Client: Which surface does the binder cover on this OmpA family protein from Bermanella marisrubri?

The target is: MSQKEVVSEEFPHAGTSMQEGQSLLAANDDESPKQTFLSAVQFDFDSSELTGKARMKLLAKMADLQKQGVSSVSVFGFTDNVGAEAYNKNLAKDRASTVARFLANGGVQINEVVGKPLCCYLVDNESDQNRHVNRRAEIHLGN

The starting binder, an 89-residue minibinder, is: QPLFPDLAGLSPEEQERIYRRRRRLAEELQKEDESPSVGVDPEAGEALIEQLVEKFGFSERQREKMQAYFRGEAVTDDPAFEEIARKMQ

A model of the two together, with the target as the first chain:
Amino acid sequence: MSQKEVVSEEFPHAGTSMQEGQSLLAANDDESPKQTFLSAVQFDFDSSELTGKARMKLLAKMADLQKQGVSSVSVFGFTDNVGAEAYNKNLAKDRASTVARFLANGGVQINEVVGKPLCCYLVDNESDQNRHVNRRAEIHLGN
Amino acid sequence: QPLFPDLAGLSPEEQERIYRRRRRLAEELQKEDESPSVGVDPEAGEALIEQLVEKFGFSERQREKMQAYFRGEAVTDDPAFEEIARKMQ
């Protein structure tokens, strides 16, 4: 139960990165650029097709990435807890692949495309709304 | 009931770091369900559109549809936009 994090979990913009903190943004990548989260999109139940909302978000992210000079990313696909492992293995990979293909067509270089089924939940799977949060693909800075 | 089975066996410090990261992302995704998405920076959006037009040879009509999409305008069932979306999948 991490509910307390909702209230003051967000530290103030520690990365007011436009000041001298621009060096701090580079410091964020000092040890390993591969751990930097960039964005995520969600999927409907049992689907690896991009929704209209997901496509809009990806287009917006592509514009931001080009402005920032980021051209290489990795994509990880996830599922909620429903269904057999073998089925979710394919679904997770398909979600990652669908997002990666969309980004590649927009000029973003793709480093890795990985499915992580039945894993790495953001929230519990006890409600439909929470399972929707878990049905996602994440975009991370590439290596 | 196990909340995050994939974190079993990690140190408390590692678990806390991962919980914090996951909580933040969950909150962002939940917010998007309740609020309109943030608009695209106009200059970045236009630059991307020019690149896509050059790469795929989109027509002026298709360009205009992408601009409307970035402004958050409702996209009608226009074949020009559907072809753009299809080419990018």

Consultant: It covers the target helix running through K53, M56, L59 and K67, the neighbouring helix bearing F102 and N105, and a loop from C119 to D124. All structures and binding outcomes here are computed predictions, not assay results. Each step makes replacements in the binder and is compared with the working design, the best so far.

Client: What do F4Y, in the opening loop, and Y69D, in helix 3, do?

Consultant: Predicted affinity is essentially unchanged. Y4 only grazes the target loop that F4 lay against. D69 trades tyrosine's contact with target M56 for contacts with target R55 and F102, and the binder moves.

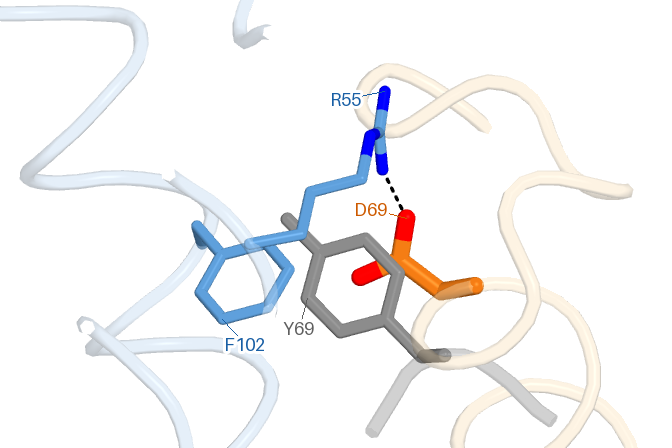
Y69D near target R55 and F102, with the old side chain gray, the new one orange and target residues blue. These views use one predicted model apiece and draw its polar contacts as dashes; the text follows the consensus of the predictions, so the two can differ.

Client: And R23S in helix 1 with M88Y in helix 4?

Consultant: Computed binding holds level. Position 23 stays off the target. Y88 gives up methionine's contacts with target L59, M62, F102 and N105, but a new salt bridge from binder R21 to target E138 may compensate.

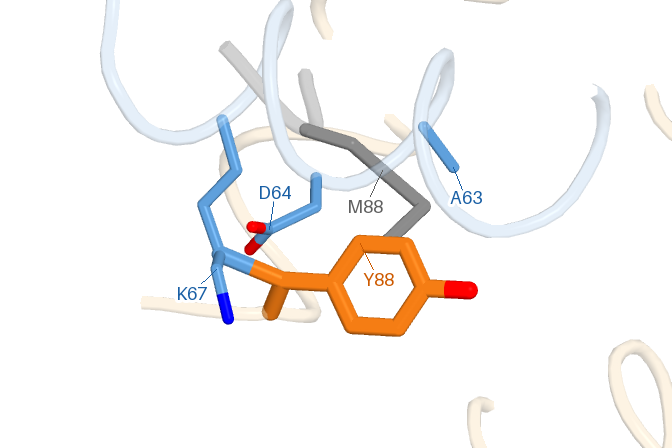
M88Y with target A63, D64 and K67.

Client: What about R20Y in helix 1 and Q51T in helix 2?

Consultant: This is a comparable predicted binder. Neither residue at 20 engages the target, and threonine's hydroxyl lets it keep glutamine's hydrogen bond to target Q66.

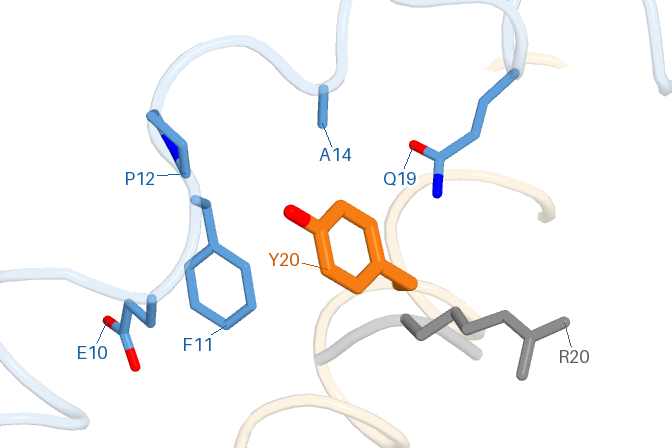
R20Y with target E10, F11, P12 and Q19.

Client: Suppose we make F4P, plus K55R in helix 2?

Consultant: Predicted affinity stays about the same. Proline loses the ring's contacts with target Y121, L122 and V123, suggesting they are dispensable. K55 only brushed the target around N105, and arginine makes no lasting contact.

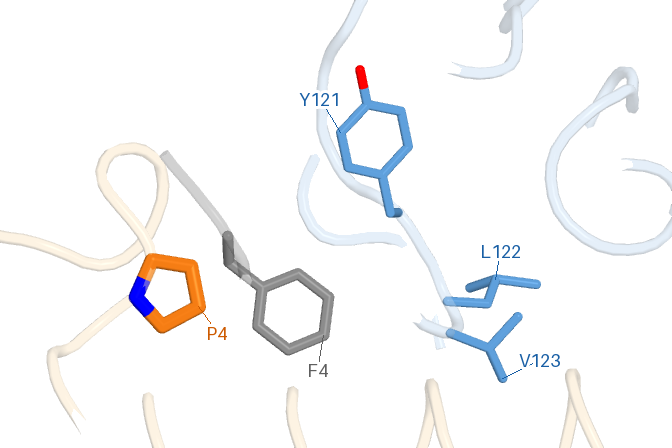
F4P beside target Y121, L122 and V123.

Client: How about Q1G at the N-terminus and L48F in helix 2?

Consultant: Computed binding hardly moves, so the starting sequence remains the working design. Position 1 is free of the target either way. Phenylalanine rests against target M62 and A63 as leucine did, so this patch seems to accept a larger hydrophobic group.

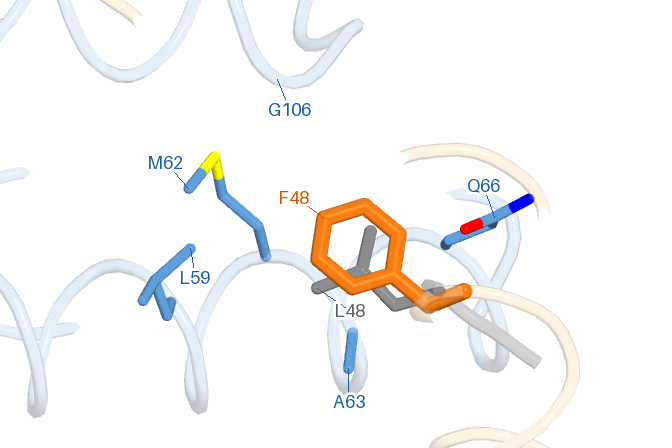
L48F among target L59, M62, A63 and Q66.

Client: What happens with A44F in helix 2 and M88S?

Consultant: Predicted affinity is similar, though the binder adopts a different placement. Where A44 met target A63 and K67, F44 meets target M56, and S88 loses methionine's contacts. That rearrangement makes either position hard to judge.

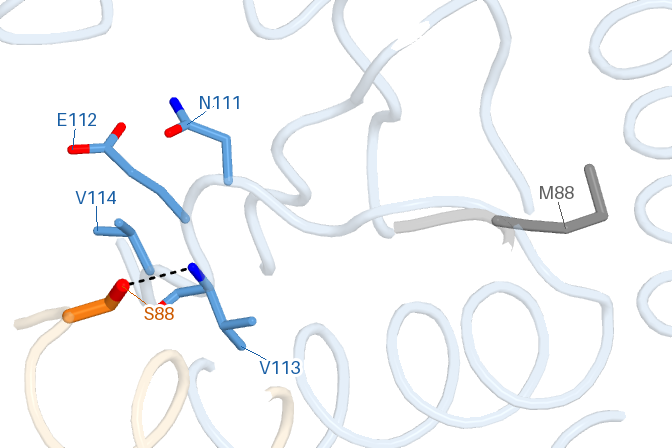
M88S with target N111, E112, V113 and V114.

Client: And D33E in helix 1 with V40L in the following loop?

Consultant: Predicted affinity increases greatly, and this becomes the working design. E33 keeps aspartate's salt bridge to target K53 and adds a backbone hydrogen bond with it, while losing the bond to target H132. L40 touches target A60 less than valine did, but binder F70 now reaches target A60 and A63. Glutamate's extra length may allow better seating, though neither replacement can be credited alone.

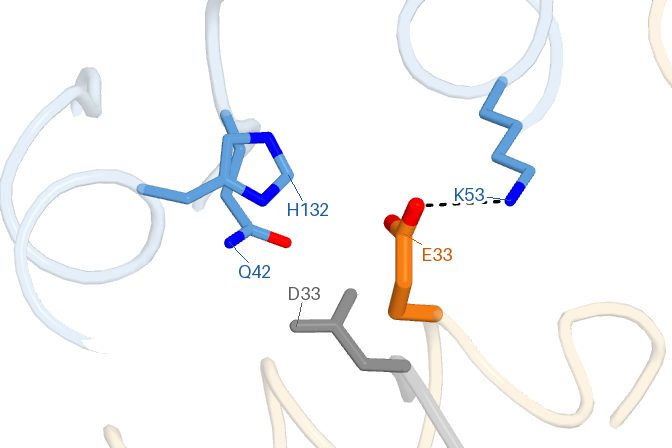
D33E with target Q42, K53 and H132.

Client: What follows from R21K in helix 1 and Q51A?

Consultant: The result is a poorer predicted binder. Position 21 only skims the target before and after. Alanine cannot hydrogen bond to target Q66 as glutamine and threonine could, which plausibly contributes.

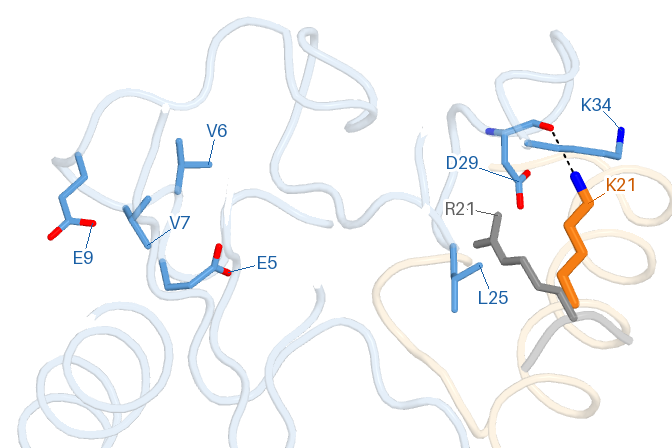
R21K near target E9, L25 and D29.

Client: What about L48V with E82Q in helix 4?

Consultant: Computed binding goes down sharply. Valine retains target M62 and A63 and adds Q66, but loses L59, and binder E33 loses its salt bridge to target K53. Position 82 stays at the edge of target R55, now uncharged. Valine may be too short, or the lost charge may matter.

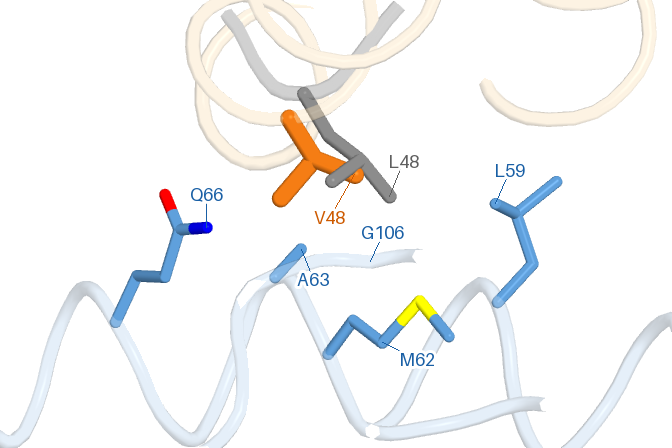
L48V among target L59, M62, A63 and Q66.

Client: And R21A with F81L in helix 4?

Consultant: The pair is expected to enhance affinity and is carried forward. A21 drops arginine's faint contact with target E9. L81 keeps phenylalanine's contact with target M56 but releases L59, which binder Y69 takes up, while binder A85 reaches target F102. Leucine may let these helices settle more snugly, though its effect is not isolated.

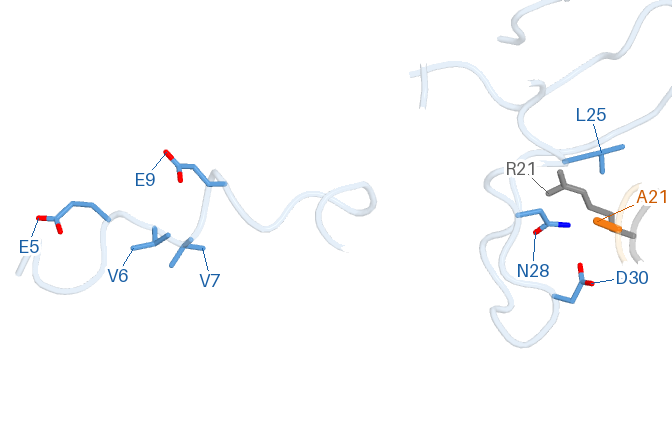
R21A near target E9, L25 and N28.

Client: What do F4N and the loop replacement V38Q do?

Consultant: They leave predicted affinity about where it was. Asparagine exchanges ring contacts with target Y121 and L122 for hydrogen bonds to the backbone of target C120 and Y121, apparently an even trade. Position 38 remains unengaged.

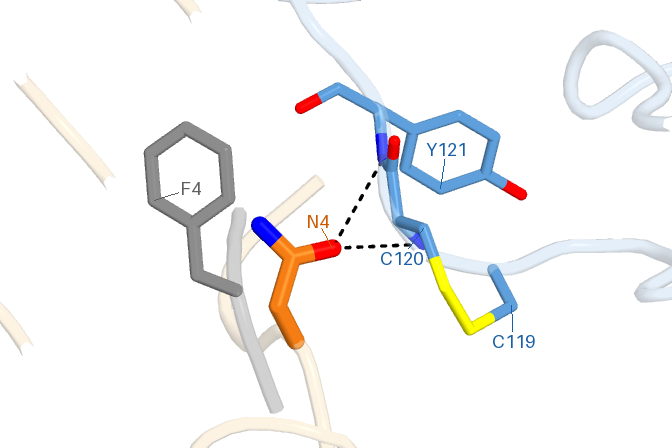
F4N beside target C119, C120 and Y121.

Client: How about L3Q in the opening loop with L81T?

Consultant: This is a much poorer predicted binder. Q3 loses leucine's contact with target D124, and T81 leaves target M56. Binder Y69 also loses its hydrogen bond to that methionine's backbone. Small, polar threonine probably covers this hydrophobic spot poorly, but both replacements remove contacts.

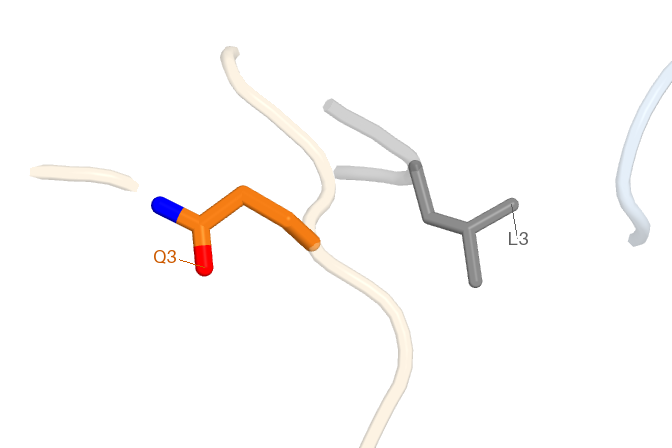
L3Q, with no target residue close enough to be drawn.

Client: And R24T in helix 1 with E82Y?

Consultant: Predicted affinity decreases. Position 24 is away from the target in both designs. In the working design E82 forms a salt bridge with target R55, which neutral tyrosine merely brushes, so the lost charge pair is the likelier cause.

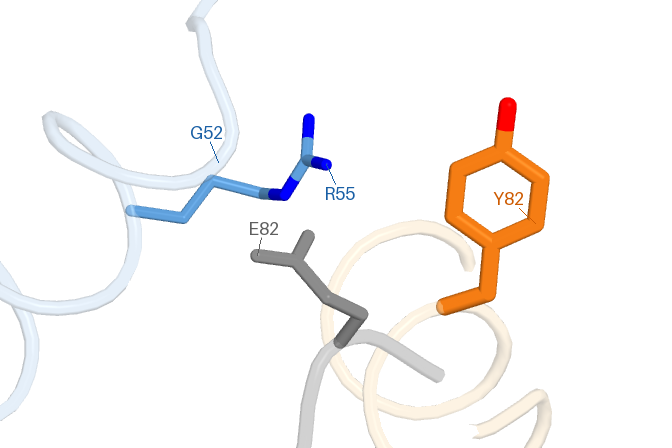
E82Y with target G52 and R55.

Client: What happens with R22M in helix 1 and A44Y?

Consultant: They are predicted to diminish binding severely, and the binder cannot be placed reliably. R22 lay against target C120 and L122, and A44 against target A63 and K67. Either replacement could be responsible, and there are no trustworthy new contacts to explain it.

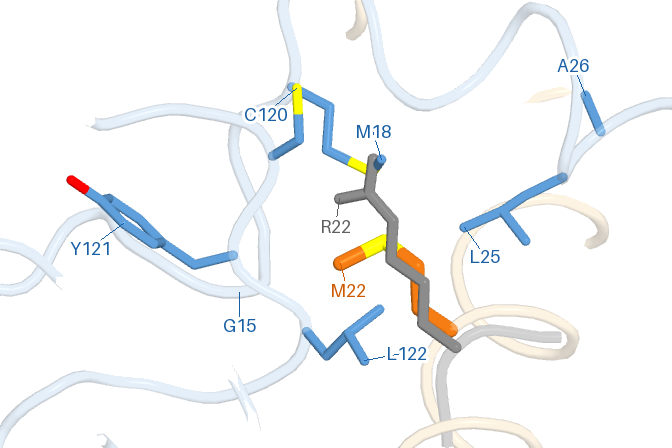
R22M with target L25, C120, Y121 and L122.

Client: What if F4N comes with K31R in helix 1?

Consultant: Computed binding is steady. Asparagine again replaces ring contacts with a hydrogen bond to the backbone of target Y121, and neither basic residue at 31 holds on to the target.

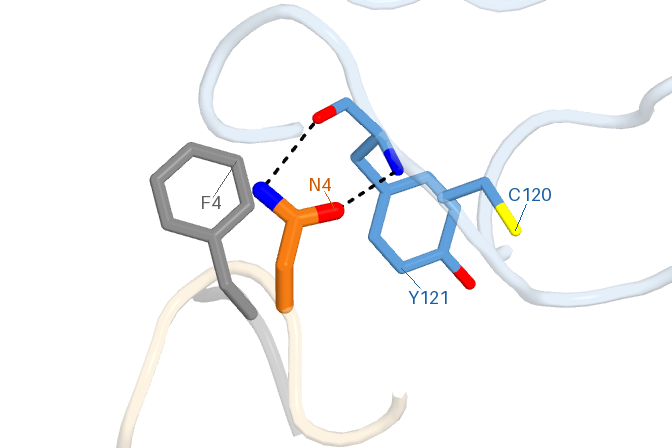
F4N beside target C120 and Y121.

Client: And A21M with K55A?

Consultant: Predicted affinity decreases steeply. M21, like alanine, finds no partner. A55 loses the hydrogen bond that K55 now makes to the backbone of target N105, and binder D6 and R22 slip off target C120. That bond may matter in this seating, although arginine was tolerated before it formed.

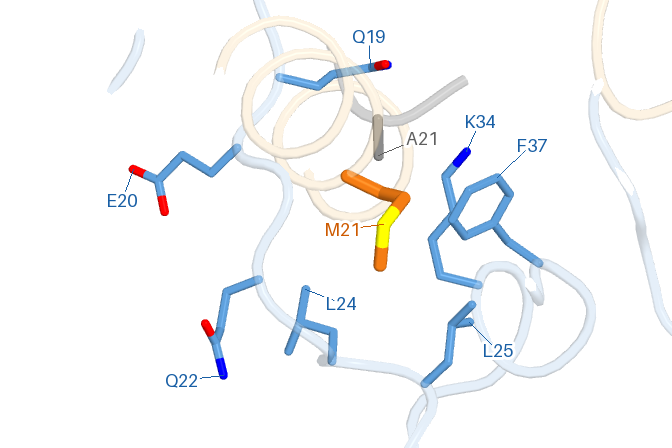
A21M near target Q22, L24, L25 and F37.

Client: What about L52Y in helix 2 with L81Q?

Consultant: These are expected to reduce affinity greatly. L52 lightly touched target L59 and G106, whereas tyrosine leans on target A63, and binder A44 loses its hold there. Polar Q81 leaves target M56. Crowding at 52 and lost hydrophobic contact at 81 could both contribute.

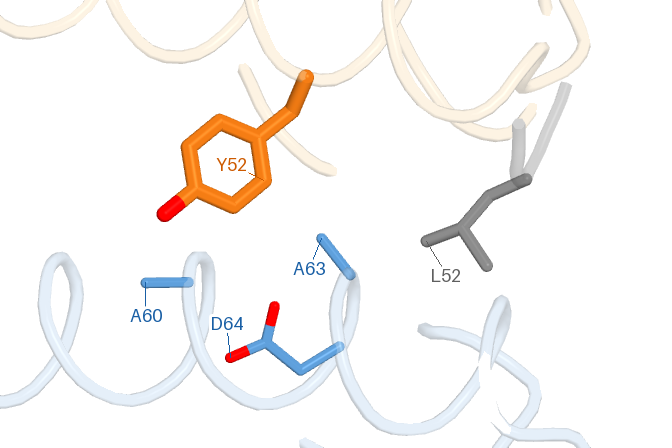
L52Y with target A60, A63 and D64.

Client: And D6E in the opening loop with L81V?

Consultant: Computed binding goes far down. E6 keeps aspartate's contacts with target C119 and C120 and adds a hydrogen bond to the latter's backbone. V81 scarcely reaches target M56, and binder Y69 and A85 lose target L59 and F102, respectively. Valine is hydrophobic too, so reach seems to matter at 81.

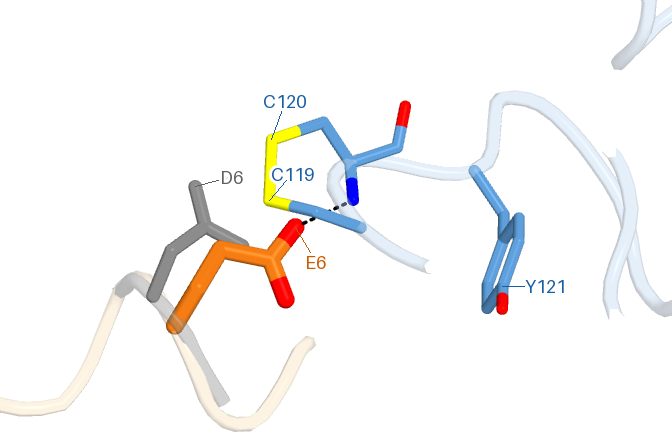
D6E beside target C119, C120 and Y121.

Client: Which design is best overall?

Consultant: The one carrying R21A, D33E, V40L and F81L. It is a far better predicted binder than the start, with a confidently modelled interface.

Its sequence is: QPLFPDLAGLSPEEQERIYRARRRLAEELQKEEESPSVGLDPEAGEALIEQLVEKFGFSERQREKMQAYFRGEAVTDDPALEEIARKMQ

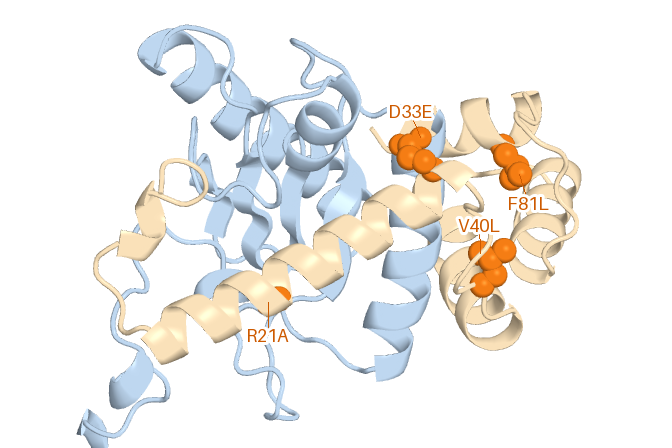
The whole final complex, with the target pale blue, the binder pale orange and the side chains that differ from the start as orange spheres.

Client: What does this target want from a binder?

Consultant: The predictions favor hydrophobic cover over target M56, L59, M62, A63 and F102, supplied by binder L48, Y69, F70, L81, A85 and M88. Position 81 appears to need a nonpolar side chain with leucine's reach, while 48 accepts leucine or phenylalanine. Around that patch they favor acids at binder 33 and 82, facing target K53 and R55, and hydrogen-bonding side chains at 51 and 55, facing target Q66 and N105. Binder R22 and L25 rest on target L122.

Binder position 4 is permissive, and the starting design also tolerated replacements at 69 and 88. The predictions argue against short or polar residues at 81, valine at 48, a neutral residue at 82, alanine at 51 or 55, tyrosine at 52, and combining R22M with A44Y. Because replacements came in pairs, each single-position preference remains an inference.